A loop leucine is the most distinctive residue of this site on the target, a cytochrome b5 heme-binding domain-containing protein from Actinomycetes. It lies between a serine-rich helix and a short strand. The binder was an antibody Fv, numbered here sequentially along each chain.

Target: MGYTMDQVKANNTSASCWTVIDNNVYNLTNWISSHPGGAGAIRSLCGVDGTSSFKAQHANQSNPASRLSSYLLGPLSR

Starting Fv: VH: EVQLQQSGPELVKPGASVKISCKASGYTFTNSFMNWVKQSPEKSLEWIGEMHPYVGITTYNQNFKAKATLTVDQSSSTAYMQLKSLTSEDSAVYYCARRLVPPPPNEEQIMDVWGTGTTVTVSS VL: DIQMTQSPASLSASVGATVTITCRTSENIYNKLAWYQQRQGKSPQLLVYAASKLADGVPSRFSGSGSGTQYSLKINSLQSEDVARYYCQHILFPPFTFGGGTQLEIK

Modelled complex:
Amino acid sequence: MGYTMDQVKANNTSASCWTVIDNNVYNLTNWISSHPGGAGAIRSLCGVDGTSSFKAQHANQSNPASRLSSYLLGPLSR
Amino acid sequence: EVQLQQSGPELVKPGASVKISCKASGYTFTNSFMNWVKQSPEKSLEWIGEMHPYVGITTYNQNFKAKATLTVDQSSSTAYMQLKSLTSEDSAVYYCARRLVPPPPNEEQIMDVWGTGTTVTVSS
Amino acid sequence: DIQMTQSPASLSASVGATVTITCRTSENIYNKLAWYQQRQGKSPQLLVYAASKLADGVPSRFSGSGSGTQYSLKINSLQSEDVARYYCQHILFPPFTFGGGTQLEIK
Repeated sequence: MGYTMDQVKANNTSASCWTVIDNNVYNLTNWISSHPGGAGAIRSLCGVDGTSSFKAQHANQSNPASRLSSYLLGPLSR
Repeated sequence: EVQLQQSGPELVKPGASVKISCKASGYTFTNSFMNWVKQSPEKSLEWIGEMHPYVGITTYNQNFKAKATLTVDQSSSTAYMQLKSLTSEDSAVYYCARRLVPPPPNEEQIMDVWGTGTTVTVSS
Repeated sequence: DIQMTQSPASLSASVGATVTITCRTSENIYNKLAWYQQRQGKSPQLLVYAASKLADGVPSRFSGSGSGTQYSLKINSLQSEDVARYYCQHILFPPFTFGGGTQLEIK
């Protein structure tokens, strides 16, 4: 059904980068590889609940949030 | 067999609204995005937007934000698109199409199954 | 938004010929490109994904190639059932835009 926080924590590197945003699990690995110049902030999200950090990094930008659908894995299971 | 069955043709007046349905069968409706695409009479294709049926994430093409509203009914495995304030420029064939979200490690996303199409004709 | 420029807009070729349709993109799409076939009165059907991978059931006379900002669909040994309209689409990130389409006819 969904993905667990333990699975997210296991994917905590640039080579396999998962995060949680608003209770949804995302695989950001391809975001990092496709946008290497801007990837530093995204790397900080790997393996953690990145909700507040993602929103702070993109507070005045709508385009990064719309890109998240391309990286959705599924809901966080608790 | 995976199928996306759309509602029948609509003949409507300018200014009205229409709600198009797309009923999914043969797969788990909640595991994939449902996309909507407009095909004009000139045969151009425009991506309208998509919605994840379980998670609820919805993304619109900016050009359609004021025109289209996407919803789902999980219990009937049916996606809907409402088009409002119709004009003759909205006359088109509208398709739903699923976009697969493959489980890791597969990362290749595809829009592999398209609906039967719904013709909307807006006439005075 | 990523602009998709598809050429030619139409083409006519004989049965048995080889034809090529080109799709150019306004920025790198990292092989996140699909090709679709739409026969008259039918819904589009996926032919190629990830720039070069054939969808299930697609004849091997179809092939995709390219990278970066330039991609091609090639049809070898053209058959009469290949009369259709063909589209490219990127699926890198929304909006997932389409090329303008290519109408293929048999002469």

At the start, heavy F33, H52, V55 and I57 surrounded that leucine, target L72. CDR-H3 reached toward target W18, N27 and L73, while the light chain met S34, R67 and S70. All structures were predicted, and every effect came from comparing computed interfaces rather than from measurement.

Each mutant was built on the best design so far, called the reference. Binder residues are labelled heavy or light, and unlabelled residues belong to the target.

## Mutant 1

Light F93→I behaved as a compromised binder in the prediction. The CDR-L3 phenylalanine had rested against R67, and with isoleucine the model could not place the antibody reliably. A flat ring can lie along an arginine side chain, which a branched aliphatic group probably does less well.

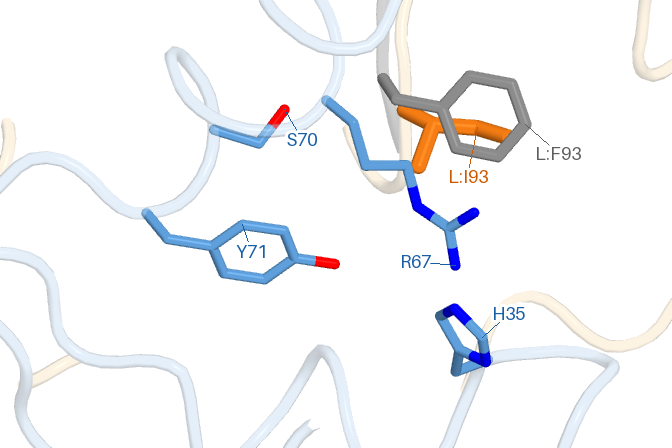
Light F93→I near target R67, S70 and Y71, with the old side chain gray, the new one orange and target residues blue. Throughout, dashed lines are the polar contacts of just the one model drawn; some don't hold up in repeat predictions, and the text doesn't count them.

## Mutant 2

Heavy E107→T with light F93→D was computed to be unfavorable for binding. Heavy E107 in CDR-H3 had hydrogen-bonded to N27 and N30, and the mutant had no dependable pose. Threonine may be too short to reach those amides, and aspartate offered R67 a charge but no ring. Either mutation could have been responsible.

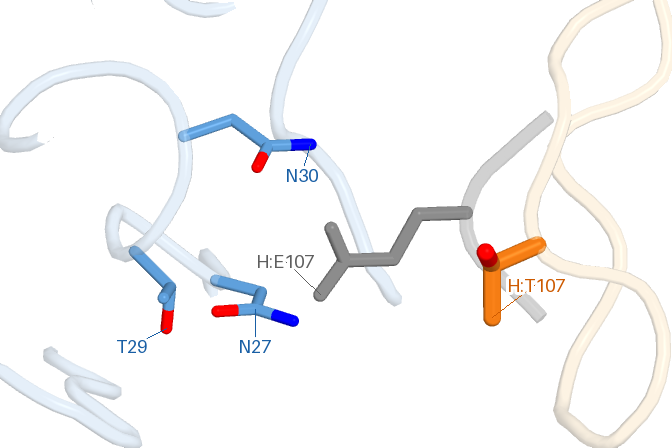
Heavy E107→T, laid onto the earlier design's pose, beside target N27, T29 and N30.

## Mutant 3

The predicted outcome of heavy P104→G was a large gain in binding, and this became the reference. The CDR-H3 proline had packed against W18 and L73, whereas glycine only grazed N27.

Elsewhere, the heavy R99 hydrogen bond moved from the backbone of S69 to that of S70. Heavy F33 and E50 let go of S69, heavy I57 met it, and heavy V55 reached G74. Glycine probably freed a stiff run of prolines to settle differently against the target.

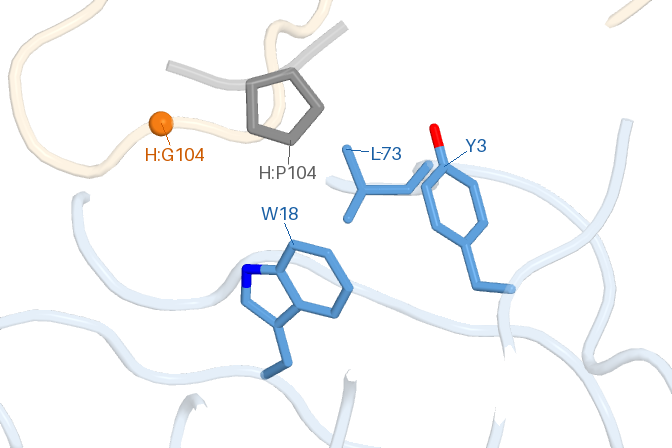
Heavy P104→G with target Y3, W18 and L73.

## Mutant 4

With heavy P103→Y and light L92→V, binding was predicted to be much poorer. Heavy P103 had lain against W18, its backbone hydrogen-bonded to W18 and N27, while light L92 only brushed S34, R67 and Y71. No reliable pose emerged, so the contacts could not show whether the bulky ring or the shorter light-chain residue was at fault.

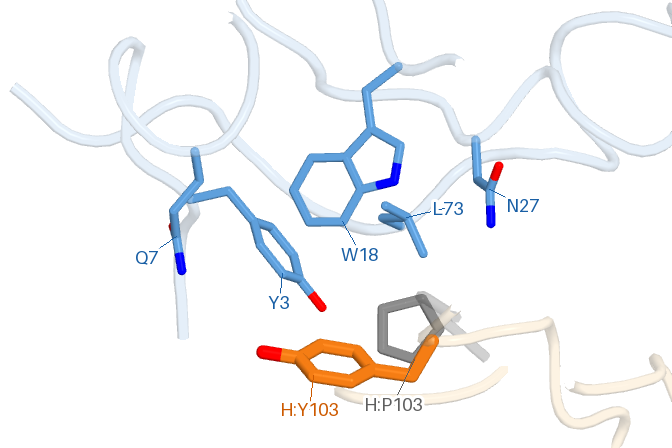
Heavy P103→Y, laid onto the earlier design's pose, near target Y3, W18, N27 and L73.

## Mutant 5

Relative to the reference, heavy I57→T with heavy P105→S was expected to bind far worse. Heavy I57 in CDR-H2 had covered S69 and L72, and heavy P105 had sat on S16. The mutant's placement was uncertain. Both mutations made a nonpolar contact more polar, which may have hurt beside L72, but they were not tested apart.

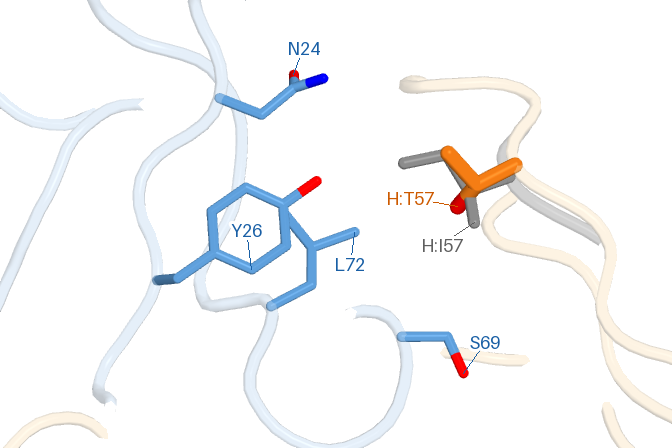
Heavy I57→T with target N24, Y26, S69 and L72.

## Mutant 6

The heavy F33→L, heavy Y54→W variant was modelled as a weaker binder. Heavy F33 in CDR-H1 had pressed on S70 and L72, but leucine hardly reached S69 and L72. Tryptophan kept the tyrosine's contacts with M1 and P75 and added G2 and G74. Despite new hydrogen bonds from heavy H52 and T59, the thinner packing around L72 may have outweighed the broader ring.

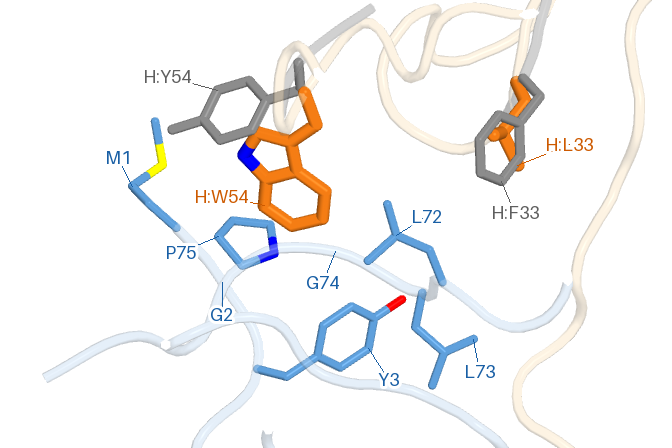
Heavy Y54→W and heavy F33→L near target M1, G2, L72, G74 and P75.

## Mutant 7

Heavy P53→A with heavy P103→T came out as favorable for predicted binding, and both were carried forward. Heavy position 53 in CDR-H2 made no lasting contact either way. Heavy T103 packed on Y3, in place of the proline's contacts with W18 and N27.

Heavy H52 gained a hydrogen bond to the L73 backbone, heavy V101 shifted from Y71 to L73, and heavy Q109 settled on Y71. Removing prolines may have let both loops adjust, though neither mutation could be credited alone.

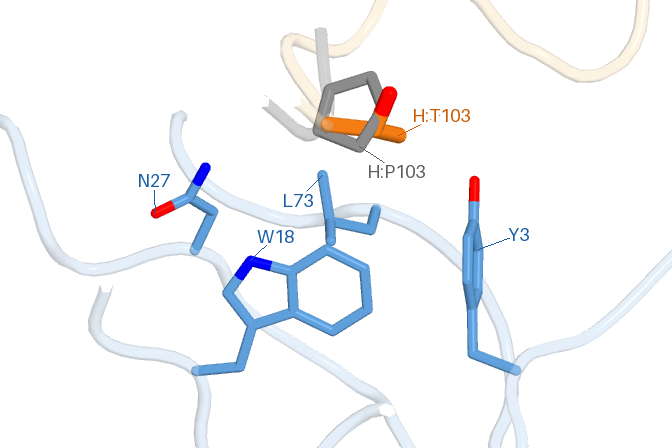
Heavy P103→T with target Y3, W18, N27 and L73.

## Mutant 8

The computed outcome of light F93→L was a large loss of binding. Leucine still touched R67, yet heavy F33 lost L72, heavy T103 lost Y3 and heavy P105 lost S16. Together with the isoleucine result, this suggested that hydrophobicity was not enough here. The ring may help set the angle of the whole Fv.

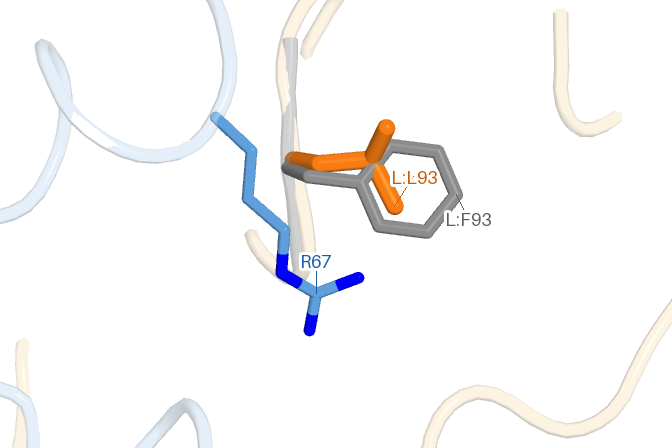
Light F93→L against target R67.

## Mutant 9

With heavy N31→R and heavy R99→K, the model pointed to poorer binding. Heavy N31 in CDR-H1 had only skimmed M1, and arginine formed a hydrogen bond to Y3. Lysine preserved the bond from heavy position 99 to the S70 backbone. However, heavy T103 and P105 left Y3 and S16, so the new bond may have come at the expense of CDR-H3 packing.

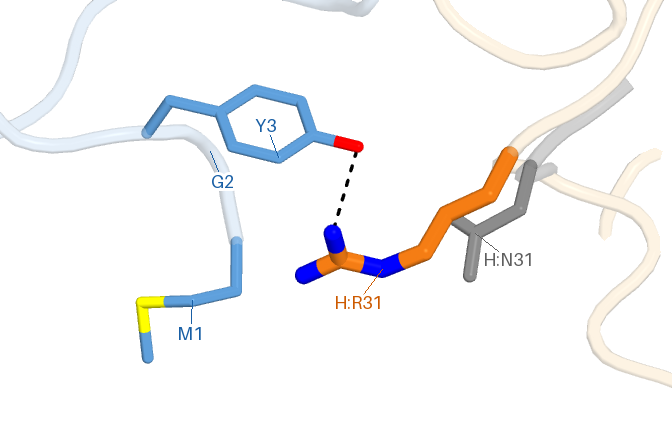
Heavy N31→R near target M1, G2 and Y3.

## Mutant 10

Compared with the reference, heavy Q109→P was predicted to bind about the same, and it was not kept. The CDR-H3 glutamine had packed on Y71, while proline made only glancing contact with N30. Heavy V101 took over Y71, which may have offset this change and the lost contacts with Y3, S16 and the S34 backbone.

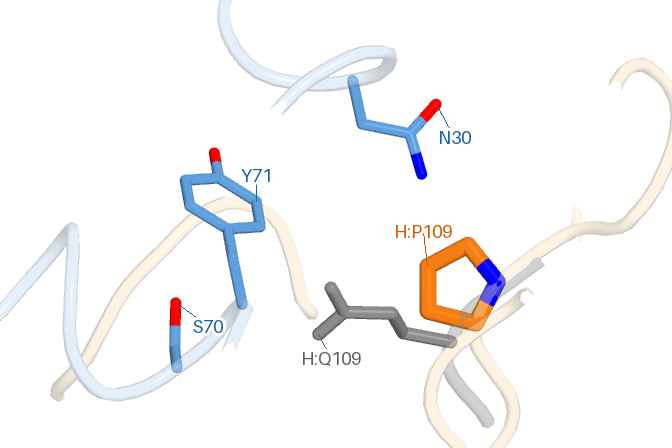
Heavy Q109→P with target N30, S70 and Y71.

## Mutant 11

Heavy P102→S with light I91→N behaved as an improved binder in the model and became the reference. Serine kept the proline's backbone hydrogen bond to N27, and light position 91 in CDR-L3 had no consistent target contact before or after.

The gains lay nearby. Heavy T103 bonded to N27 through its backbone and packed on L73, and heavy Q109 bonded to the S70 backbone, although light Y30 lost its bond to S34. A more pliable CDR-H3 would fit this, but the light mutation may also have contributed.

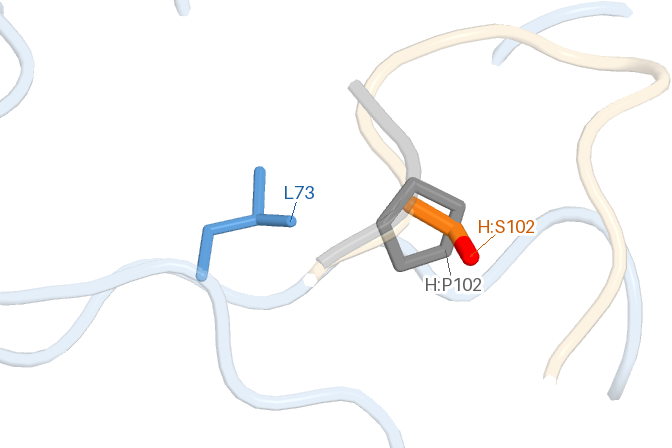
Heavy P102→S beside target L73.

## Mutant 12

Light P94→K was strongly unfavorable for modelled binding. This CDR-L3 proline had sat against S66 and S70 on the helix. Lysine kept S70 and hydrogen-bonded to S69, as did heavy T59, but heavy F33 lost S70 and light K32 lost its bond to N30. The proline probably held the loop in a useful shape, and a positive charge near R67 may also have been unwelcome.

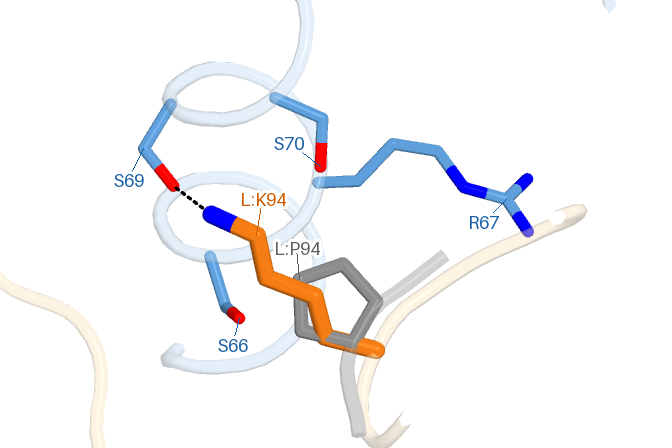
Light P94→K with target S66, R67, S69 and S70.

## Mutant 13

The expected outcome of heavy T103→Y with heavy Q109→A was a loss of binding. Tyrosine retained the threonine's backbone bonds to W18 and N27 and its packing on W18 and L73, and it added packing and a hydrogen bond with Y3. Alanine gave up the glutamine's bonds to S70 and its contact with Y71.

That loss was a plausible cause, although proline had been tolerated at heavy 109 before the S70 bonds were present. The tyrosine may also have displaced the loop, since heavy P105 left S16 and heavy E107 lost its backbone bond to N30.

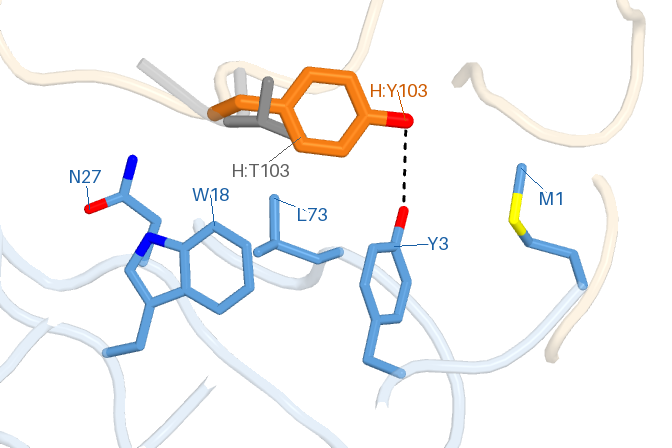
Heavy T103→Y near target Y3, W18, N27 and L73.

## Mutant 14

When heavy F33→I and heavy Y54→E were combined, predicted binding was far poorer. The original rings had covered S70 and L72, and M1 and P75, respectively. Without them the model found no trustworthy arrangement. Isoleucine may not fill the space beside L72, and glutamate is a poor chemical match for methionine and proline, but their shares could not be separated.

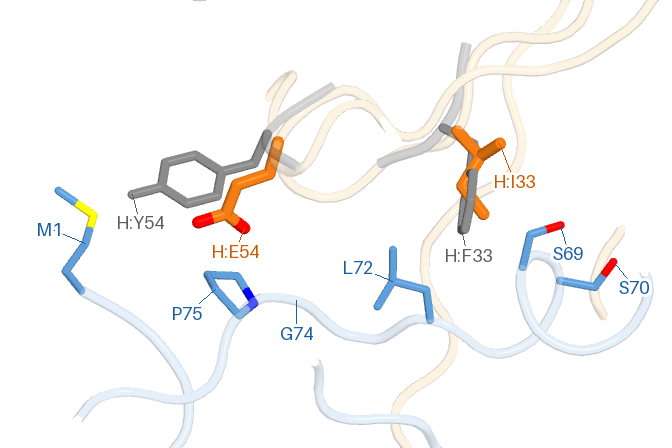
Heavy F33→I and heavy Y54→E with target M1, S70, L72 and P75.

## Mutant 15

Against the reference, heavy Y54→F with heavy P105→I was predicted to bind worse. Phenylalanine kept M1 and P75, and isoleucine kept S16 while adding A15. The contacts did not explain the decline.

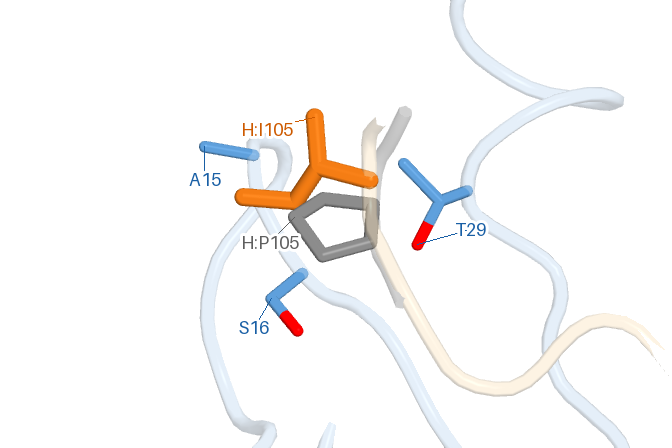
Heavy P105→I near target A15, S16 and T29.

## Mutant 16

The heavy V55→P, heavy P105→A variant was computed to be a severely compromised binder. Heavy V55 had packed on L72 and G74, and heavy P105 on S16. The mutant could not be positioned with confidence. Proline might have distorted CDR-H2 beside L72, or alanine might have loosened CDR-H3.

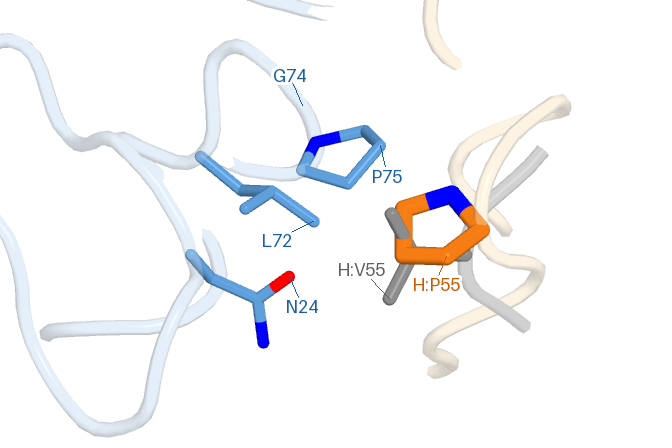
Heavy V55→P with target N24, L72, G74 and P75.

## What this target wants

The best design was mutant 11, carrying heavy P53→A, P102→S, P103→T and P104→G, plus light I91→N. It was predicted to bind far better than the start, with a confidently modelled interface.

Final Fv: VH: EVQLQQSGPELVKPGASVKISCKASGYTFTNSFMNWVKQSPEKSLEWIGEMHAYVGITTYNQNFKAKATLTVDQSSSTAYMQLKSLTSEDSAVYYCARRLVSTGPNEEQIMDVWGTGTTVTVSS VL: DIQMTQSPASLSASVGATVTITCRTSENIYNKLAWYQQRQGKSPQLLVYAASKLADGVPSRFSGSGSGTQYSLKINSLQSEDVARYYCQHNLFPPFTFGGGTQLEIK

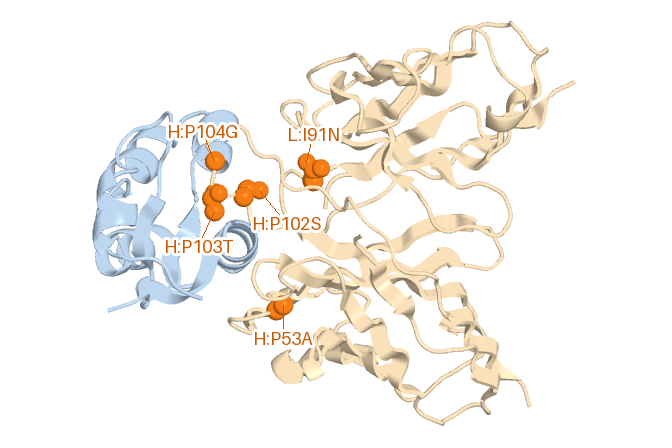
The final complex, with the target pale blue, the binder pale orange and side chains that differ from the start as orange spheres.

The predictions favored close packing around L72, with an aromatic at heavy 33, histidine at heavy 52 and branched nonpolar residues at heavy 55 and 57. Heavy Y54 covered M1 and P75. Support for these came from contacts and paired mutations. Single mutations gave firmer evidence for a ring at light 93 against R67 and a proline at light 94 against the helix.

In CDR-H3, the predictions favored serine, threonine and above all glycine at heavy 102 to 104, where the backbone hydrogen-bonded to W18 and N27. Heavy R99 and Q109 supplied bonds to S70, and heavy V101 covered L73. Removing prolines was no general rule, since every mutant that replaced heavy P105 fared worse, though always alongside another mutation.

The changes to avoid, by these predictions, were aliphatic replacements for the contacting rings, lysine at light 94, and probably added polarity beside L72 or tyrosine at heavy 103. An extra hydrogen bond did not pay off when packing elsewhere was lost.